The target is a DUF4276 family protein.

Target sequence: MGYKALYIWVEGDNDLRFFENILKPLFEKKYNYVQIRKYKEKMKKEKIDNFLEGIKAKGDSYIFVGDINTHPCATAKKQELKRTYKKVDENRIVVVKKEIESWYLAGLDKKSSENLGARYLNDTDNIIKEQFNSMMPRKFDSRMDFMTEILKFFSIDIAKQKNESFKYFIEKYDC

Starting minibinder sequence: NEEIEELEELLDRLEDLYAEFARAFAKFRKASGGGEPSDEEDEEYYKELDLFWELMDEVEKRIRELRQ

A model of the two together, with the target as the first chain:
């Protein structure tokens, strides 16, 4: 049995918290080593390219995660990432639709939404950060507090029904 | 500044070191007969790599504290 290592590169802190709490435990059933790192904001793109080169040289696996935001399709987002990060492989890119906040909300069923004081959503494919902020219940002092509570109620099966990019991710990586 | 600049330079060197280490390990494996590393060898590699990530995180944290 070969030792298997996976790196997951994410945009920022909210992505990191989501992946660490929801997805990392699932990958740890298949991989002996799972490390999640942030690539946006603080690191030069050349350093990200260096990390990716080292990962490939060692024979390790990786996933590179980016939000679609205002791009018209996943392919357009992937092309932007390839222009920015010269060593990233297109088949290792996963696109979140529309932003990571939509994946957070996708995991709430009706009962959990009511418990948190949030409006129930049938799907989250079009949710962006501004809509997430407007939905935040008054009882939470910060967006981080609300996001942390969402993770406690999060259901993977529900999220697959509400967000197509999350469903695609789960199916692609056989979680 | 000079302390922040020194720590940023250290971080820059640590970021480069990962790729060098991974490439050197791969070359060593090929020179040693081309087989896959044992589970014990990989476990040790990733245990040391976790210490490397902890060091990078500590340096980044110190830089943030100094910039406040």
């Amino acid at each position: 049995m070969g030792y298997k290592a996976l790196y997951i590169w994410v945009e920022g802190d909210n992505d990191l918290r989501f992946f660490e709490n929801i997805l990392k435990p699932l990958f740890e059933k298949k991989y002996n080593y799972v490390q999640i790192r942030k690539y946006k904001e603080k690191m030069k793109k050349e350093k990200i390219d260096n990390f990716l080169e080292g990962i490939k040289a060692k024979g390790d696996s990786y996933i590179f995660v980016g939000d679609i935001n205002t791009h018209p399709c996943a392919t357009a987002k992937k092309q932007e990432l390839k222009r920015t990060y010269k060593k990233v492989d297109e088949n290792r890119i996963v696109v979140v639709k529309k932003e990571i906040e939509s994946w957070y909300l996708a995991g709430l069923d009706k009962k959990s939404s009511e418990n948190l004081g949030a409006r129930y959503l049938n799907d989250t494919d079009n949710i962006i950060k501004e809509q997430f902020n407007s939905m935040m219940p008054r009882k939470f002092d910060s967006r981080m507090d609300f996001m942390t509570e969402i993770l406690k109620f999060f259901s993977i099966d529900i999220a697959k029904q509400k967000n197509e990019s999350f469903k695609y991710f789960i199916e692609k990586y056989d979680c | 500044n000079e302390e922040i600049e020194e720590l940023e330079e250290l971080l820059d060197r640590l970021e480069d070191l990962y790729a060098e280490f991974a490439r050197a390990f791969a070359k060593f494996r090929k020179a040693s007969g081309g087989g896959e590393p044992s589970d014990e060898e990989d476990e040790e590699y990733y245990k040391e790599l976790d210490l490397f990530w902890e060091l990078m995180d500590e340096v980044e944290k110190r830089i943030r504290e100094l910039r406040q």

Every structure and every change in binding described here comes from prediction, not measurement.

## Mutant 1: Y46F and D50E

Together, Y46F and D50E, in the binder's second helix, are predicted to be very unfavorable for binding. Y46 lies against target Y3, A5 and Y33 and hydrogen-bonds to K58 and D60, while D50 hydrogen-bonds to target Y33. The mutant cannot be placed reliably on the target. Losing the tyrosine hydroxyl is a plausible cause, but the substitutions are not separated. The starting design remains the running best.

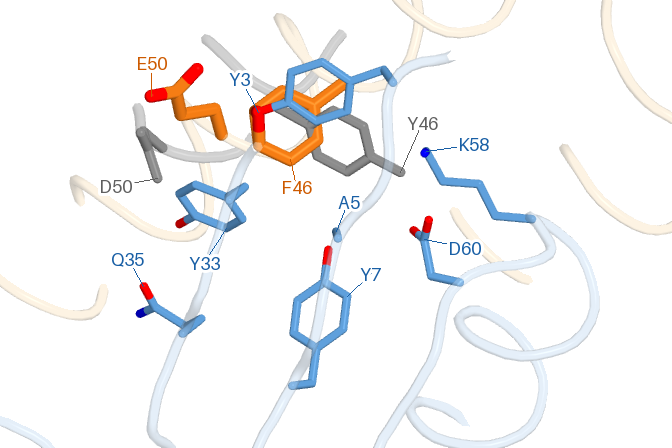
Y46F and D50E near target Y3, Y33, K58 and D60, with old side chains gray, new ones orange and target residues blue. Each close-up shows one of several predicted models, with close polar atoms joined by dashes; some don't hold up in repeat predictions, and the text doesn't count them.

## Mutant 2: F25M

Judged against the running best, the F25M mutant's predicted hold on the target is neither firmer nor looser. F25, in the first helix, rests against target K58, whereas methionine finds no lasting partner. That contact appears to contribute little, and F25 stays.

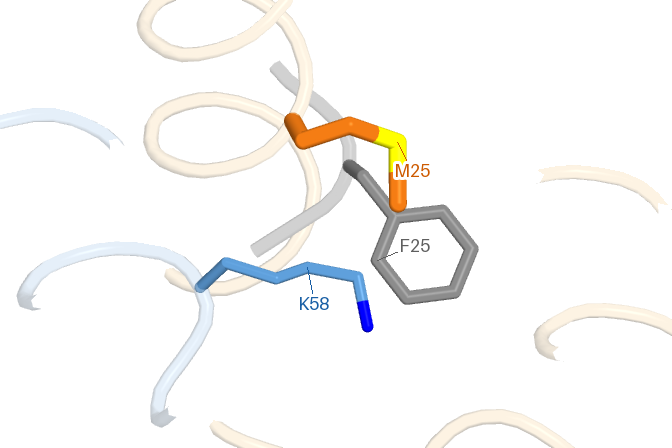
F25M beside target K58.

## Mutant 3: D16F and R29I

The D16F/R29I mutant is predicted to be a weaker binder than the running best. In the first helix, D16 forms a salt bridge with target K47 and a hydrogen bond with N50. Phenylalanine can make neither and only grazes N50. R29I removes a marginal contact with target K58, and binder L49 slips off target Y33. The lost polar bonds are the likeliest cost, though neither substitution is tested alone.

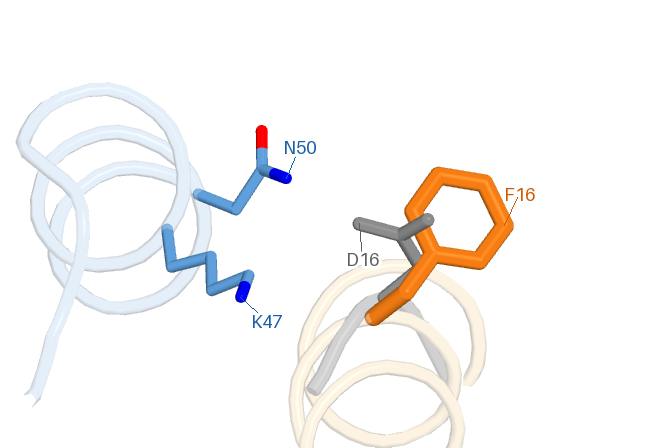
D16F near target K47 and N50.

## Mutant 4: Y18I and Y46I

The pairing of Y18I and Y46I is computed to be strongly unfavorable for binding. Binder Y18 covers F51, G54 and I55 on a target helix and hydrogen-bonds to Y7 on a strand. Isoleucine offers neither a flat ring nor a polar tip, here or at position 46, and no dependable binding arrangement emerges. Either loss could be responsible, and both tyrosines stay.

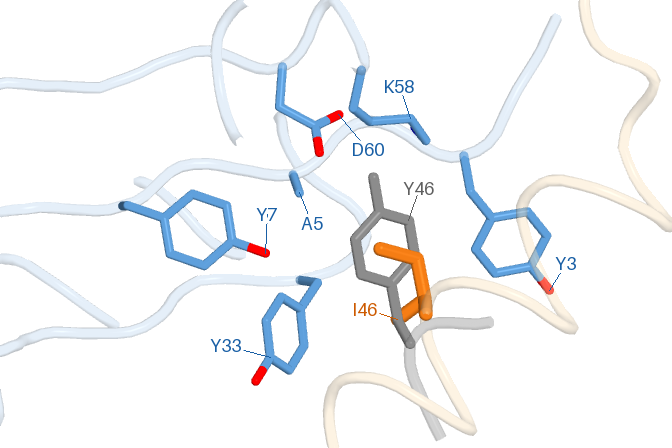
Y46I among target Y3, A5, Y33, K58 and D60.

## Mutant 5: A26R

With A26R, the modelled hold on the target is about as firm as that of the running best. A26, in the first helix, hardly reaches target A57, and the longer arginine lies against it. Alanine offers no partner for the new charge, which may be why the extra contact brings no clear gain. A26 is retained.

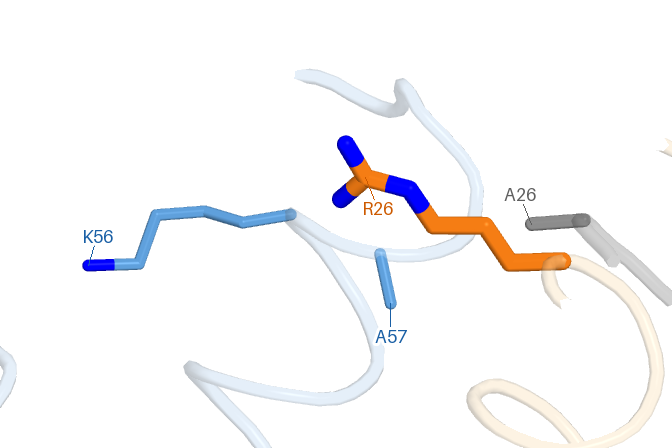
A26R next to target K56 and A57.

## Mutant 6: Y45W and R64V

The Y45W/R64V mutant is expected to bind much like the running best. Tryptophan leans on target K58 just as tyrosine does, so either ring seems to suit the lysine's aliphatic stem. Further along the second helix, valine removes a positive charge near target K42 but makes no persistent contact. Relieving that repulsion yields no evident benefit in this pair, which is not kept.

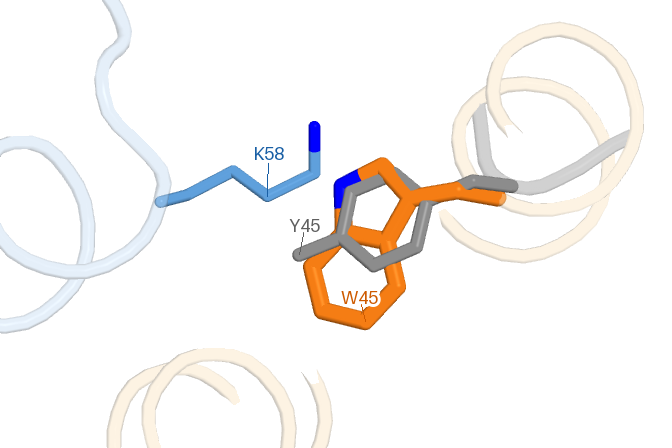
Y45W against target K58.

## Mutant 7: E15L

E15L is predicted to be unfavorable for binding. In the first helix, glutamate and leucine both touch target M43, K47 and F51. Elsewhere, binder D12 trades its salt bridge with K47 for simple contact, while binder E60 gains one with target R37. The target's K47 may prefer acidic neighbors, even at a position that also meets hydrophobic side chains. E15 stays.

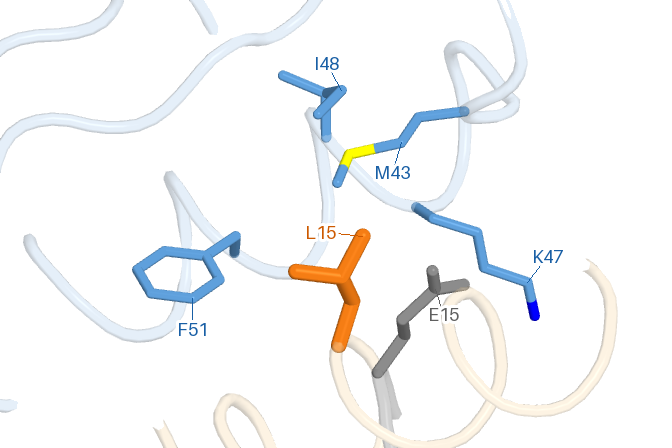
E15L near target M43, K47 and F51.

## Mutant 8: D39N and L49K

Compared with the running best, the D39N/L49K mutant's predicted hold is far looser. Both positions lie in the second helix, where D39 skims target M1, G2 and Y3, and L49 sits against target Y33. The mutant's placement is too uncertain for new contacts to be read. A lysine may be costly beside the aromatic Y33, but D39N also removes a negative charge and could share the blame.

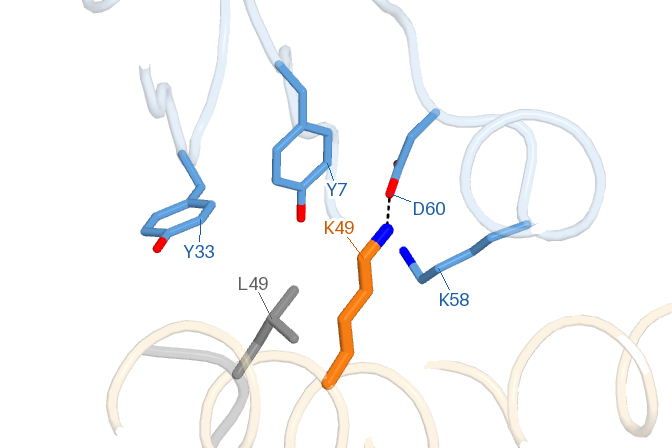
L49K near target Y7, Y33, K58 and D60.

## Mutant 9: D39F and Y46H

The D39F/Y46H mutant is modelled as a stronger binder than the running best. Where aspartate makes only glancing contact, F39 settles against target G2, Y3 and N32, plausibly because a broad ring can cover these loop residues. H46 keeps the contacts with target Y3, A5 and Y33 and the hydrogen bond to D60, though not the one to K58.

The gain comes even though binder L49 eases off target Y33 and binder D42 now sits near the like charge of D60. It cannot be assigned to either substitution alone, and both enter the new running best.

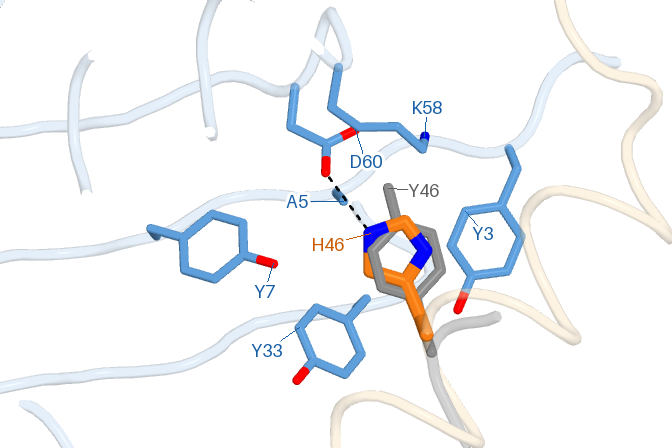
Y46H among target Y3, A5, Y33, K58 and D60.

## Mutant 10: D42L and W53S

In combination, D42L and W53S are predicted to be highly unfavorable for binding. In the second helix, leucine keeps D42's contact with target Y3 but gives up its salt bridge with K58. W53 spans target Y7, Q35, R37 and F51 and hydrogen-bonds to Y33, whereas serine makes only a hydrogen bond to R37.

The first helix also rearranges, gaining polar bonds but losing contacts with target N50, F51 and I55. The missing ring and salt bridge probably both matter, and the pair is dropped.

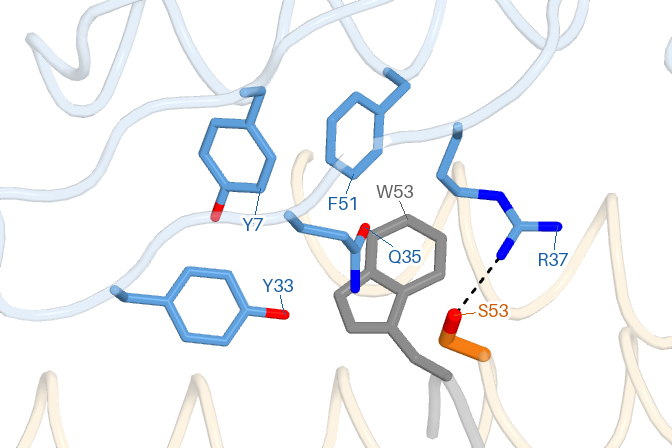
W53S near target Y7, Y33, Q35, R37 and F51.

## Mutant 11: L49V

Judged against the running best, the L49V mutant's computed hold on the target is firmer. Both leucine and valine only brush target Y7 and Y33, so the contacts at this position do not explain the gain. One helical turn away, binder W53 picks up target W9 and loses its hydrogen bond to Y33, hinting that the smaller neighbor lets it settle differently. V49 is carried forward.

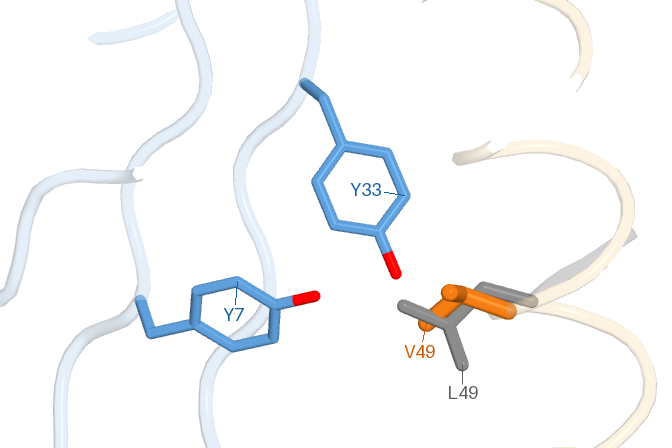
L49V beside target Y7 and Y33.

## Mutant 12: E15K and D50S

The E15K/D50S mutant is predicted to be a much weaker binder than the running best. Binder E15 lies against target K47 and F51, and D50 now hydrogen-bonds to both Y33 and Q35 on the target's strands. The mutant has no trustworthy docked position. K15 would put a positive charge beside K47, and S50 may be too short to reach its partners; either could account for the result.

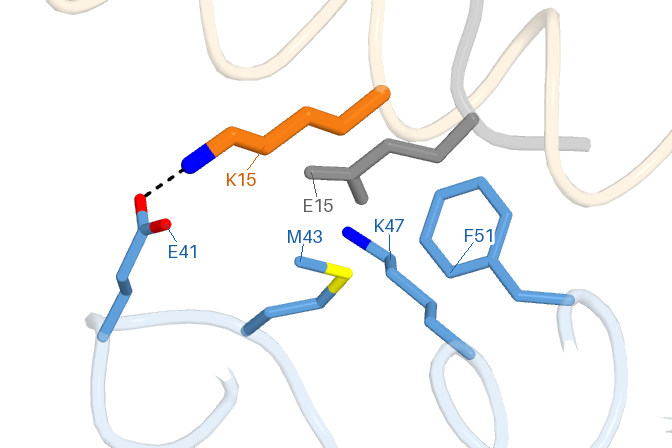
E15K near target E41, M43, K47 and F51.

## Mutant 13: F39D and W53F

Taken together, F39D and W53F are expected to be unfavorable for binding. D39 touches target G2 and hydrogen-bonds to the backbone of Y3, but covers less than the ring does and loses N32. F53 preserves tryptophan's contacts except that with target W9. Binder V49 gains contact with target Y7, while binder Y18 loses its hydrogen bond to it. This mutant alone cannot show which change is costly, and neither is adopted here.

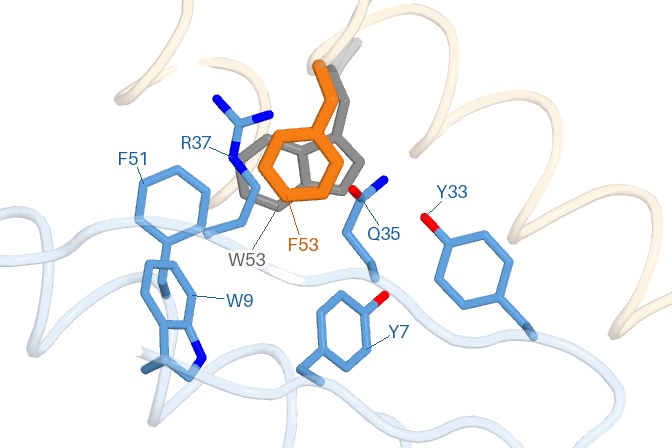
W53F among target Y7, W9, Q35, R37 and F51.

## Mutant 14: P37Y and F39L

With P37Y and F39L, the predicted hold is looser than that of the running best. In the loop between the binder's helices, tyrosine turns proline's faint contact with target K58 into a fuller one. L39 still meets target G2 and Y3 but no longer N32. Leucine may cover this patch less well than a ring, or the loop may miss proline's rigidity. P37 and F39 stay.

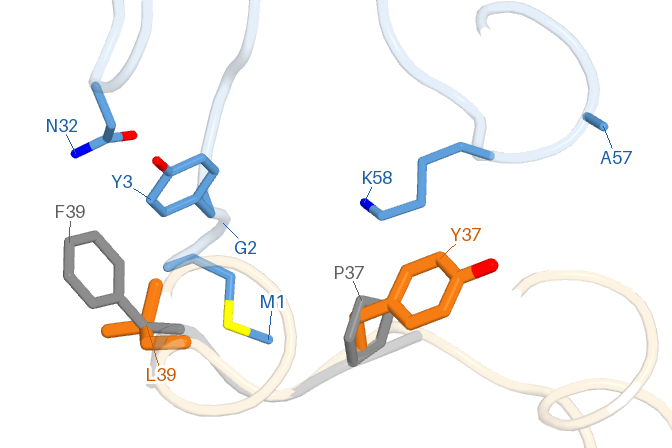
P37Y and F39L near target G2, Y3, N32 and K58.

## Mutant 15: F39D and H46Y

The F39D/H46Y mutant is computed to bind more weakly than the running best. It restores both starting residues while keeping V49. Y46 regains its hydrogen bond to target K58, and binder D16 gains one to target N50, but D39 only skims target M1, G2 and Y3. The added bonds apparently do not compensate, which confirms the predicted value of F39 and H46 as a pair.

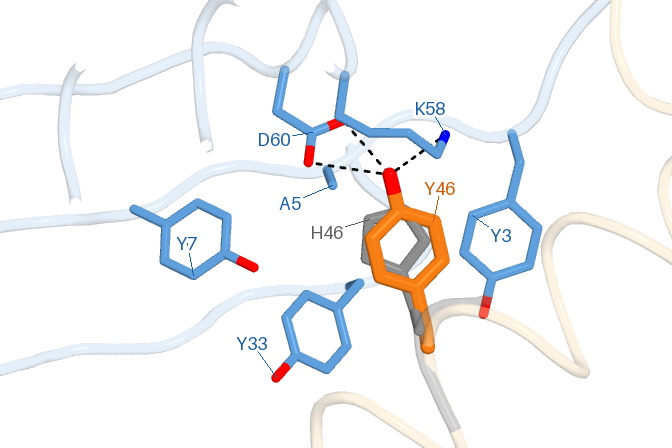
H46Y among target Y3, A5, Y33, K58 and D60.

## Mutant 16: D50E and W53F

Jointly, D50E and W53F are predicted to be favorable for binding. E50 keeps aspartate's hydrogen bonds to target Y33 and Q35. F53 covers target Y7, Q35, R37 and F51 but not W9. Binder V49 now fits against target Y7 and Y33, while binder Y18 loses its hydrogen bond to Y7. A smaller ring and a longer acid may let the helix sit more snugly on the strands. Both enter the running best.

Each has already appeared in a less successful pair, so suspicion there shifts toward their partners, Y46F and F39D, although the surrounding residues also differ.

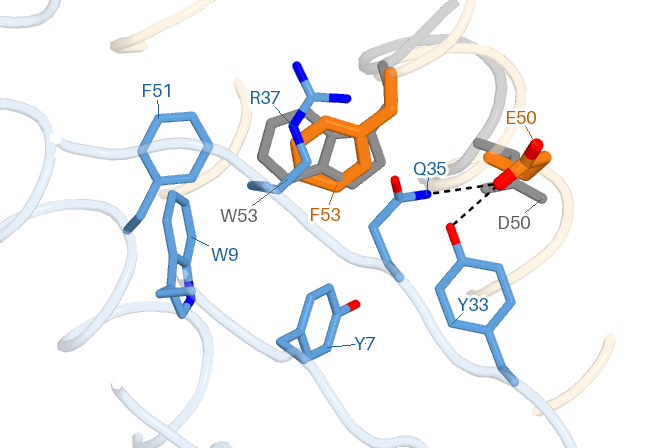
D50E and W53F near target Y7, Y33, Q35, R37 and F51.

## Mutant 17: D42N and E60A

Against the running best, the D42N/E60A mutant's modelled hold is looser. N42 still touches target Y3 but replaces the salt bridge to K58 with a neutral hydrogen bond. Binder position 60 has no stable target partner as either glutamate or alanine. Binder Y18 also draws away from target G54 and I55, and V49 from Y33. The charge at position 42 seems worth keeping despite the nearby target D60, though E60A may contribute indirectly.

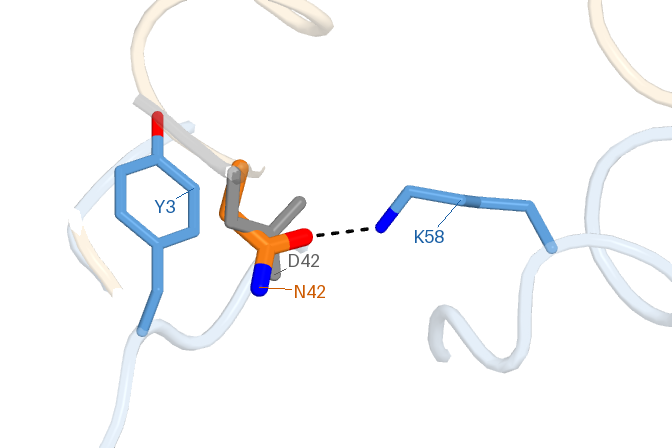
D42N beside target Y3 and K58.

## What the target wants from a binder

The best design overall is mutant 16, which carries D39F, Y46H, L49V, D50E and W53F. It is predicted to bind far better than the starting design, with a confidently modelled interface.

Final sequence: NEEIEELEELLDRLEDLYAEFARAFAKFRKASGGGEPSFEEDEEYHKEVELFFELMDEVEKRIRELRQ

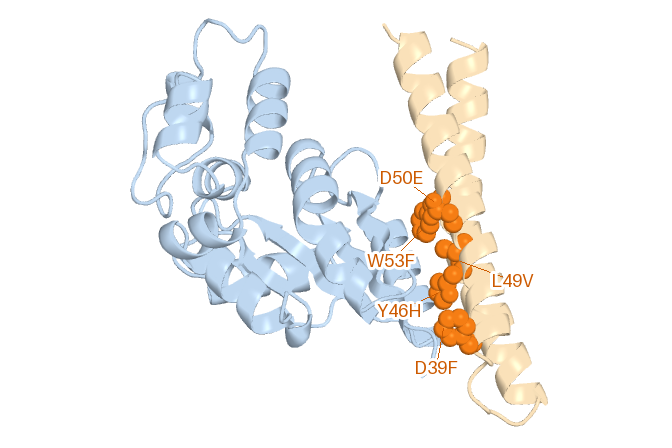
The final complex, with the target pale blue, the binder pale orange and side chains that differ from the start shown as orange spheres.

The predictions favor rings at the binder's main contact positions: Y18 against the target's helix at F51, G54 and I55; F39 over G2, Y3 and N32; and F53 across Y7, Q35, R37 and F51. Position 46 appears to need a ring that can also hydrogen-bond to target D60, with histidine preferred alongside F39. Beside target Y7 and Y33, they favor a compact valine at 49 and a hydrogen-bonding acid at 50, where glutamate does well alongside F53.

Around these contacts, the favored design sets acids against the target's positive charges: D12, E15 and D16 by K47, D42 by K58, and D57 by R37. The changes tried at binder positions 25, 26, 45 and 64 make little predicted difference.

The predictions argue against removing the acids at 15, 16 or 42, placing lysine at 15 or 49, and replacing the main rings with small or aliphatic side chains. Apart from L49V and E15L, these preferences rest on paired substitutions or on contacts alone, so individual contributions remain inferences.